# Fitting a minibinder to UDP-glucose 6-dehydrogenase

The surface this binder covers on UDP-glucose 6-dehydrogenase from Corynebacterium variabile takes in one face of a helix, the neighbouring strands and the loops around them. The binder has 64 residues and three helices, with the second supplying most of the contacts. All structures and binding outcomes here come from computer models, not from experiments.

Target sequence: MLGHPVTVLGAAFKPGSDDVRDSPALSVAEALRADGARVMVYDPVAVENARRVFPELHYASTLEGALEGAEALVVATDWREFREMDPIASRRRVARPLVFDGRNCLPTDDWAAAGWDVRRIPQRPS

Starting binder: SAEALIRLARRAPNADQVRVVYAALQALEFLSGRNLGPYLRIMEEEIERAERRDEEEEEREEGQ

This is the structural model for those sequences.
Amino acid sequence: MLGHPVTVLGAAFKPGSDDVRDSPALSVAEALRADGARVMVYDPVAVENARRVFPELHYASTLEGALEGAEALVVATDWREFREMDPIASRRRVARPLVFDGRNCLPTDDWAAAGWDVRRIPQRPS
Amino acid sequence: SAEALIRLARRAPNADQVRVVYAALQALEFLSGRNLGPYLRIMEEEIERAERRDEEEEEREEGQ
Repeated sequence: MLGHPVTVLGAAFKPGSDDVRDSPALSVAEALRADGARVMVYDPVAVENARRVFPELHYASTLEGALEGAEALVVATDWREFREMDPIASRRRVARPLVFDGRNCLPTDDWAAAGWDVRRIPQRPS
Repeated sequence: SAEALIRLARRAPNADQVRVVYAALQALEFLSGRNLGPYLRIMEEEIERAERRDEEEEEREEGQ
């Protein structure tokens, strides 16, 4: 459905950086937007740099604001702030407790226990 | 589009970045209601290729 609110968590190329050049997080956010999603981006550090490169995306100033009304979350940068999110409090903010963890960095069992649909990336057994 | 995401994944420098694209494709499938299974299978192959490249690079670095 066009206009689905999707929140992309992360904009920087990697945690600890404000560099957004060739960022996979921003590239996927733009691809989702171009396909019709209403995309909100949050990053603890890189929002101002991201806004200069992709001014058509929406950017949240706080994590809490980024979560409000989201129908899906996509984790794109493995910031410590995201790994430490409270899934119970976060569930109260989102419209749908659905997260696609592109970095496999969330504590999956805790999120599932809080009622989230956590979609992980397939992993090969070692 | 799903095709644009595939092209993006093929340019990704490592498996972690291919995984981020995979997550975006999963989100697109869920929100659009379309069956993107064939595209997700292609992406699983891209993840596997990228994982092999990462492992080979790690082995070279350890041997130096």

Each candidate is made from the working design, the best one so far, and compared with it. Changes always refer to the binder.

## The second helix and the loop beyond it

Do F30E and E59R together weaken or strengthen the binder's predicted grip? They strengthen it, and this candidate becomes the working design. Phe30, in the second helix, lay against the target's Arg96, Leu98 and Phe100. Glutamate gives up Leu98 but forms salt bridges with the target's Arg96 and Arg119. Position 59 has no lasting contact either way, so charge pairing is the likelier cause, though neither change is tested alone.

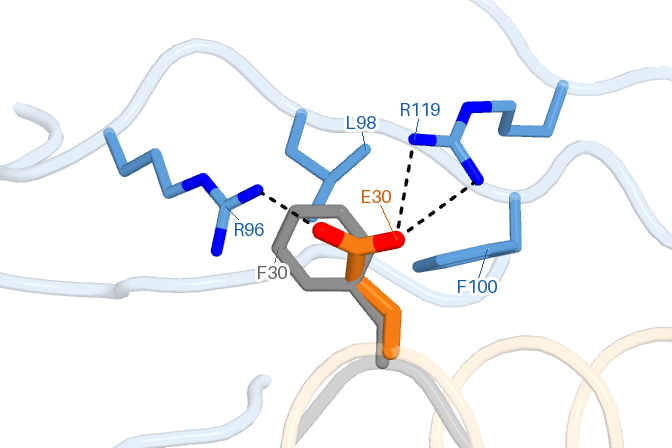
F30E near the target's Arg96, Leu98, Phe100 and Arg119, with the old side chain gray, the new one orange and target residues blue. Only one of the repeated predictions is pictured each time, with dashes for its possible hydrogen bonds; the text counts only contacts that most of the models share.

What happens to predicted affinity when R34N is introduced? It holds steady, and the change is not kept. The binder's loop residue Arg34 only grazes the target's Asp35, and asparagine makes no lasting contact, so there seems little to lose.

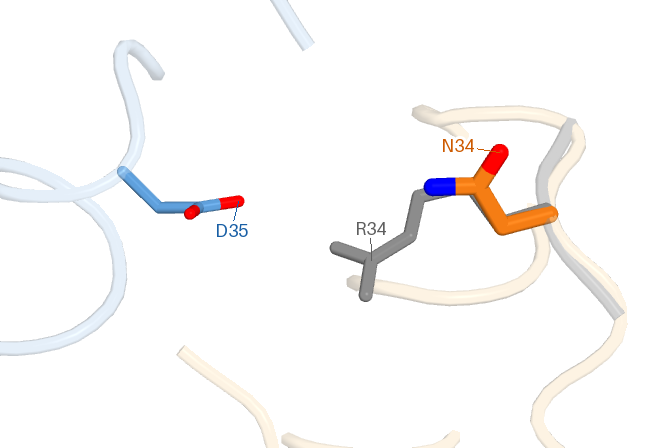
R34N beside the target's Asp35.

Which way does modelled binding move with A23F and E44I? Sharply downward. The binder's Ala23 rests on the target's Phe100, while phenylalanine also reaches Asp101, Gly102, Arg120 and Ile121. The binder's Glu30 loses touch with Phe100, suggesting that the ring crowds the interface. Position 44, in the third helix, stays marginal, but its part cannot be separated.

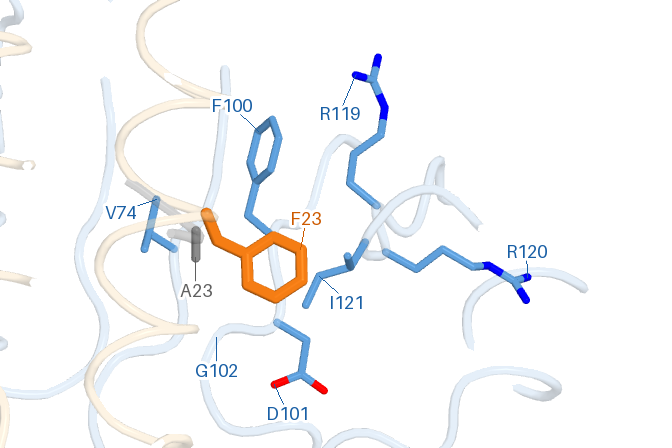
A23F among the target's Phe100, Asp101, Gly102, Arg120 and Ile121.

What does A27L do to predicted binding? Nothing notable, so alanine stays. Leucine extends from the target's Phe100 to Val6, Leu32, Ala72 and Val74, a fitting hydrophobic setting. However, the binder's Leu5, Ala23 and Leu28 each lose a contact, which may cancel the gain.

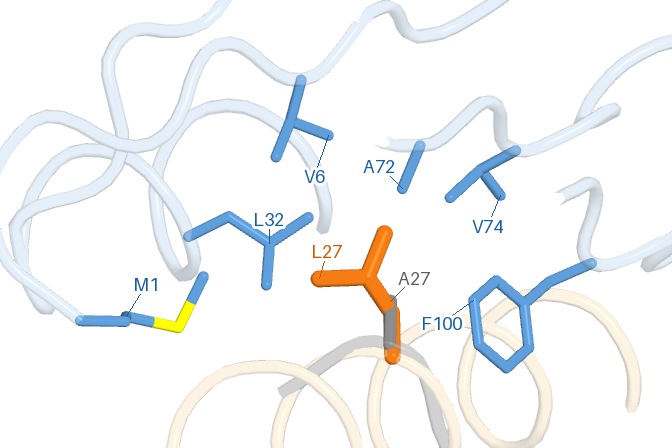
A27L with the target's Val6, Leu32, Ala72, Val74 and Phe100.

## Where the first two helices meet the target

Is the modelled grip weaker or stronger with L5I, L8I, V21I and E30G? Weaker. The isoleucines keep or extend contacts along the target helix that carries Pro24, Val28 and Ala31. Glycine at 30, though, loses the salt bridges and tends to destabilize helices, making it a plausible culprit.

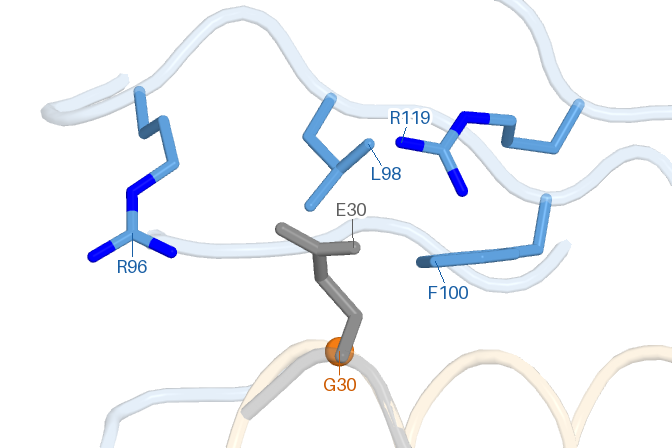
E30G facing the target's Arg96, Leu98, Phe100 and Arg119.

How does predicted affinity respond to V20A with A24V? It falls. The binder's Val20 nestles against the target's Ala76 and Arg103, whereas alanine only brushes Ala76 and Gly102. Valine at 24 adds the target's Leu32 to its Val28 contact, but the binder's Ala23 loses Phe100. Moving bulk along the second helix this way appears to spoil the fit.

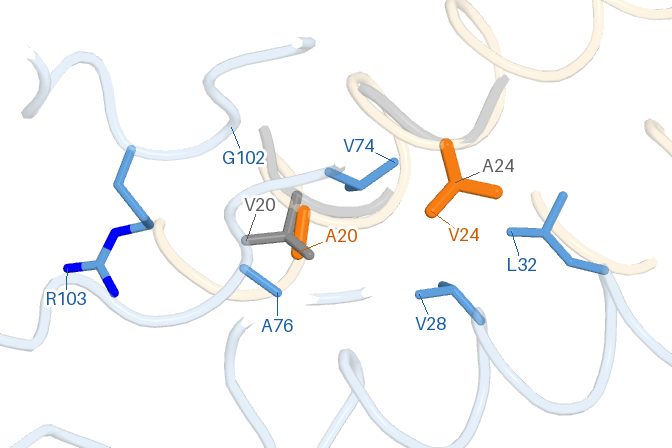
V20A and A24V near the target's Val28, Leu32, Ala76 and Arg103.

In which direction do P13I, V21Y, Y22K and A24W take predicted binding? Steeply downward, and the model cannot place the binder reliably, so new contacts cannot be read. Previously, the binder's Ala24 sat against the target's Val28, with Val21 just in reach, and Tyr22 lay on Ile121 and Pro122. Large rings may not fit beside Val28, and lysine may poorly replace tyrosine's flat surface. Loop residue Pro13 had no lasting contact.

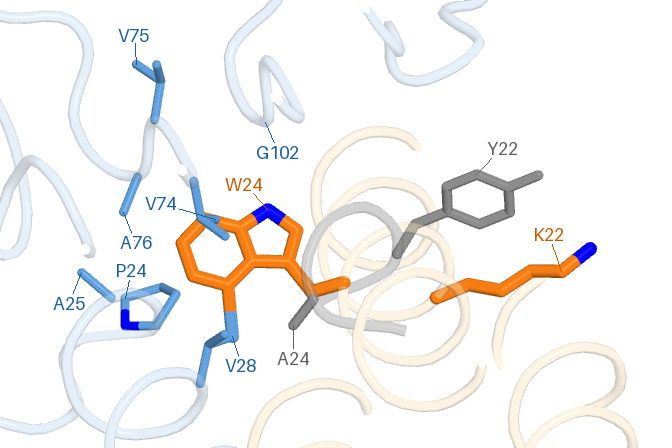
A24W and Y22K, shown with the target's Pro24, Val28, Val74 and Ala76.

What do S1R, L5H, E30D and E51M do to computed binding? They weaken it. The shorter aspartate at 30 keeps the salt bridge to the target's Arg96 but loses Arg119 and Phe100, suggesting that reach matters alongside charge. The binder's Arg1 remains peripheral, His5 retains the target's Ala31, and Met51 meets Gln123. Any of these may also contribute.

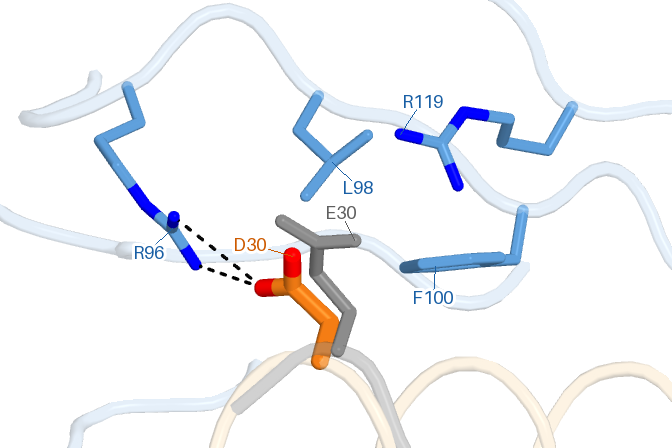
E30D with the target's Arg96, Phe100 and Arg119.

## Along the second helix and around the rim

Would L28R and L31E loosen or tighten the predicted grip? They loosen it. Both leucines, late in the binder's second helix, touch the target's Met1, and both replacements lose it. Arg28 gains a salt bridge to the target's Asp35, and Glu31 a hydrogen bond to the backbone of its His4, but these apparently do not repay the lost hydrophobic contact.

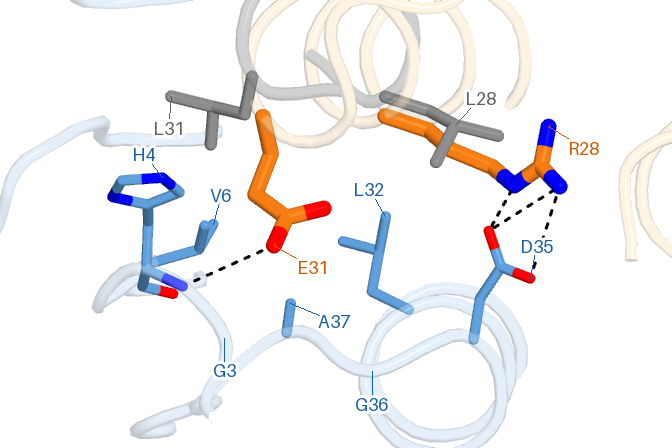
L31E and L28R near the target's His4, Asp35 and Ala37.

What becomes of modelled affinity with V20K and L31Q? It drops steeply, and no dependable bound arrangement emerges. Lysine brings length and positive charge to where valine met the target's Ala76 and the positively charged Arg103, a likely mismatch. Glutamine also replaces the leucine beside the target's Met1 and His4.

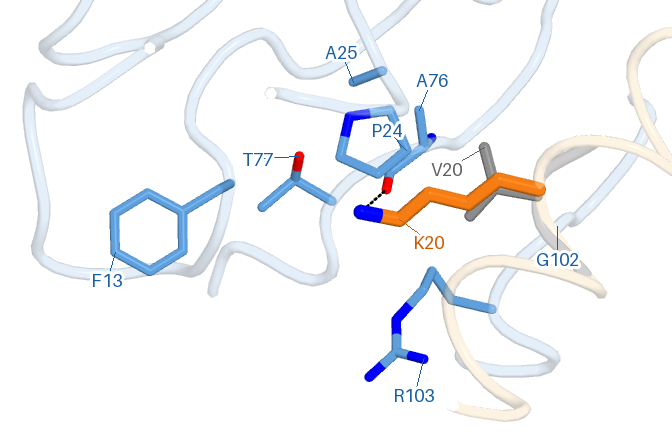
V20K shown with the target's Pro24, Ala76, Gly102 and Arg103.

For S1V, which way does predicted binding go? Downward. Serine at the binder's tip only skims the target's Ala31 and Asp35, and valine sits more firmly against both. The contacts do not explain the decline.

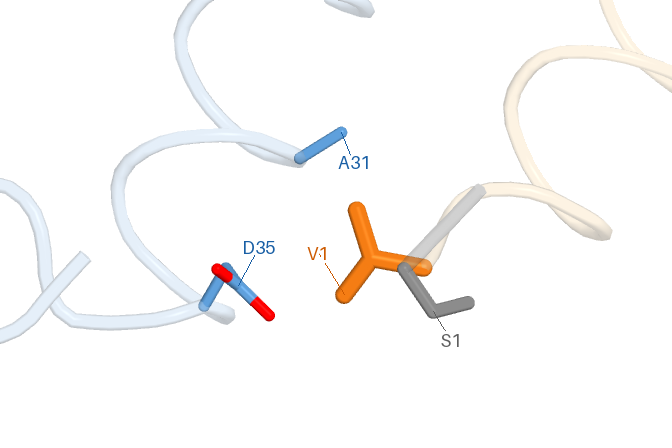
S1V beside the target's Ala31 and Asp35.

What effect do E30P, R34M, I47V and E51K have on computed binding? They weaken it. Proline at 30 touches the target's Leu98 and Phe100 but forms no salt bridges and may distort the helix. The other changes remove faint contacts with the target's Asp35, Ile121 and Arg124.

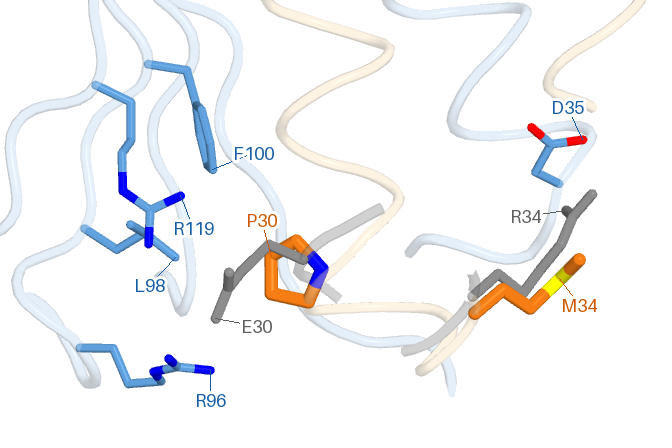
E30P and R34M with the target's Asp35, Arg96, Phe100 and Arg119.

Does L28N with E30P weaken or strengthen the modelled grip? It weakens it greatly. Proline again forfeits the salt bridges, while asparagine at 28 keeps the target's Met1 but loses Asp35. Both residues are poor helix formers, and placing them so close together may unsettle this end of the second helix.

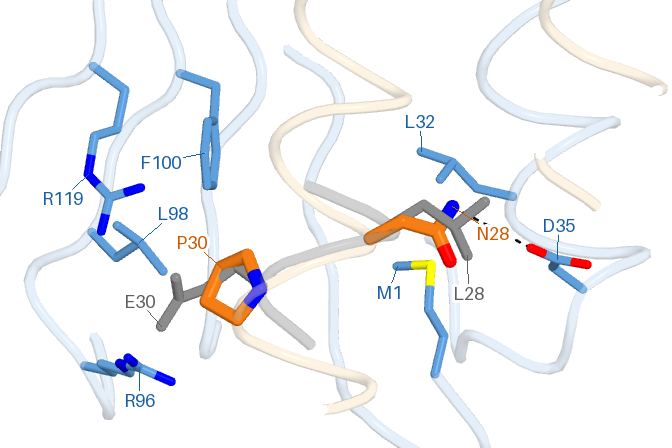
E30P and L28N near the target's Met1, Asp35, Arg96 and Phe100.

## The third helix and the flanks of the site

What happens to predicted affinity with L40V? It rises, and the change joins the working design. Neither side chain at this third-helix position has lasting contact with the target. Elsewhere, the binder's Arg19 gains the target's Gln123, Ala23 gains Ile121, and Glu51 hydrogen-bonds to the backbone of Arg124. The smaller residue may let the helices settle differently.

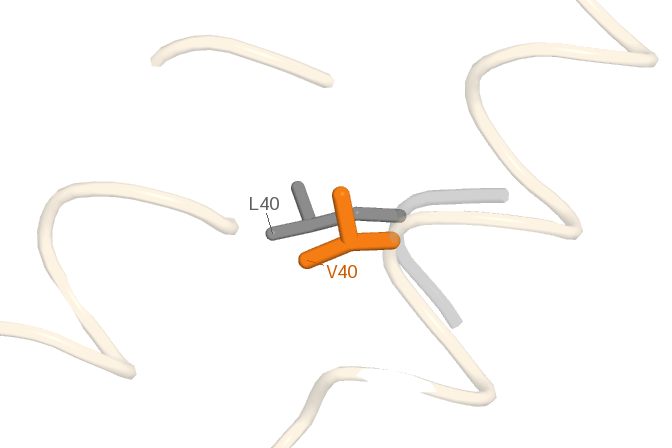
L40V, with no target residue near enough to be drawn.

Where do A4R, P13K, Q26M and I47L send modelled binding? Upward, and all are carried forward. Arg4, in the binder's first helix, now reaches the target's Ala31, and Lys13 forms a salt bridge with its Asp22. Where glutamine at 26 met only the target's Phe100, flexible, hydrophobic methionine also lies along Arg119 and Ile121. Position 47 remains marginal. No single change can be given the credit.

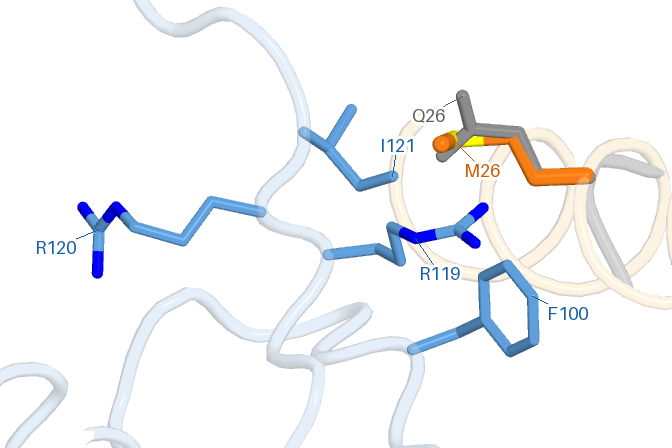
Q26M against the target's Phe100, Arg119 and Ile121.

What do A27Q and E55N do to predicted binding? They weaken it. Glutamine at 27 pushes a polar amide among the target's hydrophobic Val6, Ala72, Val74 and Phe100, and the binder's Leu5, Val20 and Ala23 lose contacts. Asparagine at 55 also gives up the third helix's salt bridge to the target's Arg124. Either could be costly.

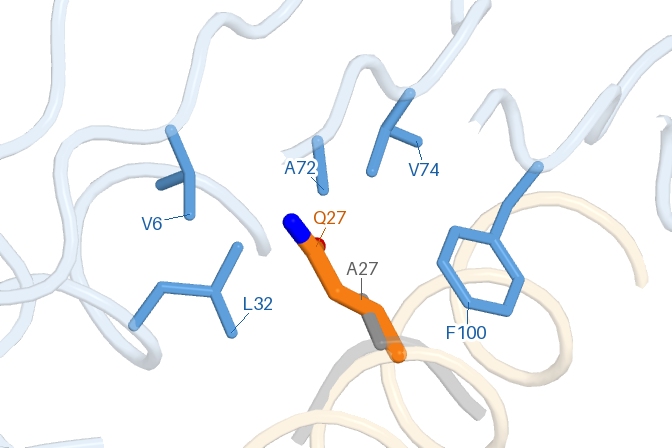
A27Q among the target's Val6, Ala72, Val74 and Phe100.

Is the computed grip looser or tighter with K13R and L28T? Neither; it is essentially unchanged, and the pair is not kept. Arginine at 13 trades the salt bridge to the target's Asp22 for contact with its Phe13. Threonine at 28 keeps the target's Met1 but loses Asp35. Neither that bridge nor leucine at 28 appears indispensable.

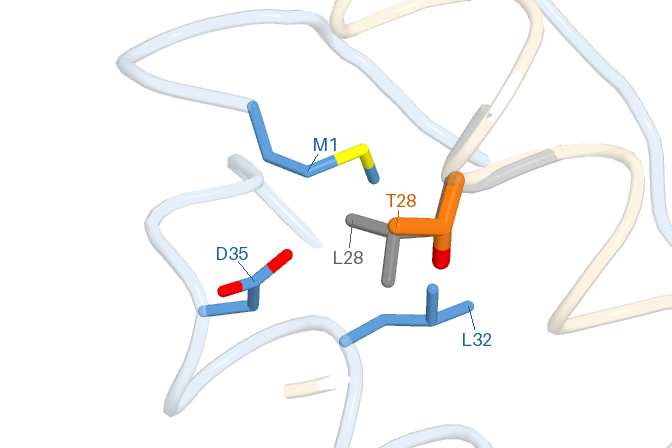
L28T with the target's Met1, Leu32 and Asp35.

How does predicted affinity fare with R4Q, Q17E, N35D and E61D? It stays about level, so the working design stands. The binder's Gln4 and Glu17 retain the target's Ala31 and Pro24, while positions 35 and 61 stay out of contact. Polar links to the target's Asp22, Arg103 and Arg124 disappear without evident cost, suggesting some slack at the rim.

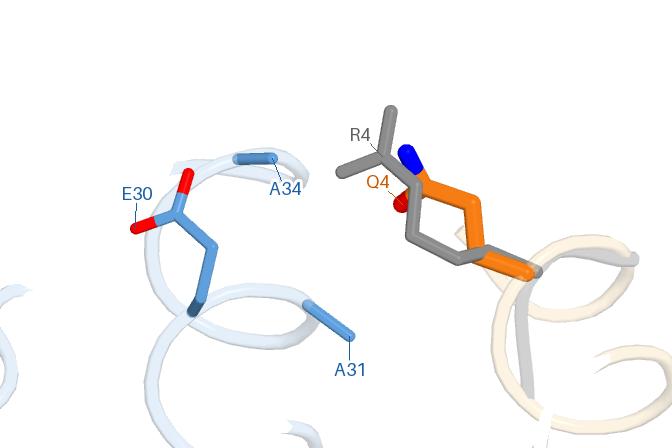
R4Q beside the target's Glu30, Ala31 and Ala34.

In which direction does V20F move modelled binding? Sharply downward. Valine fits among the target's Pro24, Val28, Ala76 and Arg103. Phenylalanine adds Ala25 and Gly102 but loses Arg103, and the binder's Lys13 and Asp16 lose their salt bridges. The ring is probably too large, displacing the neighbouring part of the binder.

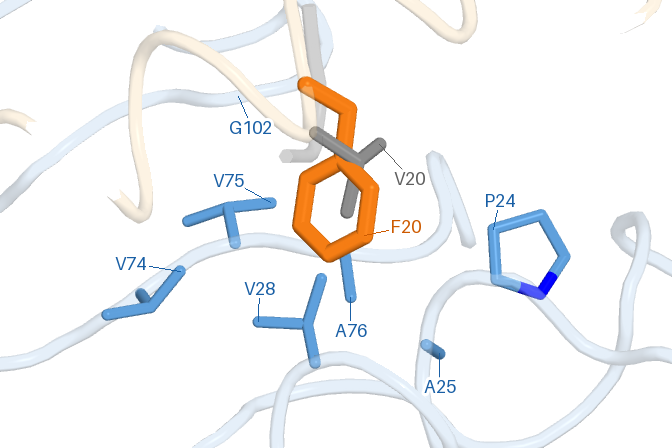
V20F among the target's Pro24, Ala25, Val28, Ala76 and Gly102.

## The resulting design and what the target wants

The best design carries A4R, P13K, Q26M, F30E, L40V, I47L and E59R. It is predicted to bind far better than the starting binder, with a confidently modelled interface.

Its sequence: SAERLIRLARRAKNADQVRVVYAALMALEELSGRNLGPYVRIMEEELERAERRDEEEERREEGQ

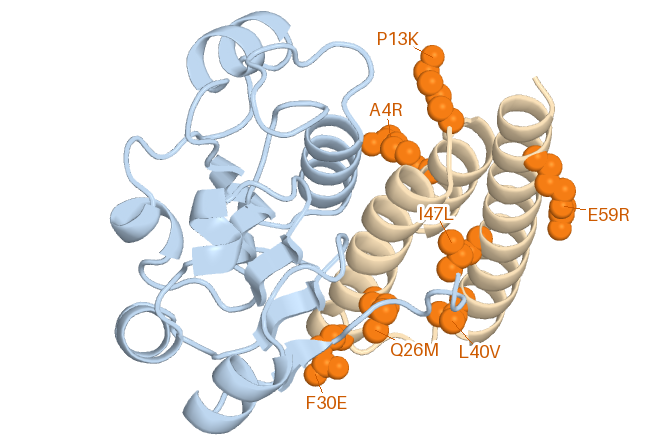
The whole final complex, with the target pale blue, the binder pale orange and side chains that differ from the start as orange spheres.

The predictions favor a second helix with compact hydrophobic side chains at its centre: valine at 20 by the target's Val28 and Ala76, alanine at 24 on Val28, and alanines at 23 and 27 on Phe100. Position 27 also tolerates leucine. Around these, the best design lays Tyr22 and Met26 against the target's Ile121, and Leu28 and Leu31 against its Met1.

At the edge, the models favor glutamate at 30, long enough to pair with the target's Arg96 and Arg119; every candidate replacing it fares worse, though always alongside other changes. Valine at 40 helps, apparently indirectly, and serine is preferred to valine at 1. Positions 4, 13, 17 and 34 look more forgiving.

The predictions argue against aromatic rings at 20 and, less cleanly, at 23 and 24. They also discourage charge at 20, polar residues at 27 or 31, and proline or glycine at 30. On this surface, extra contacts count for little when the side chain making them disturbs its neighbours.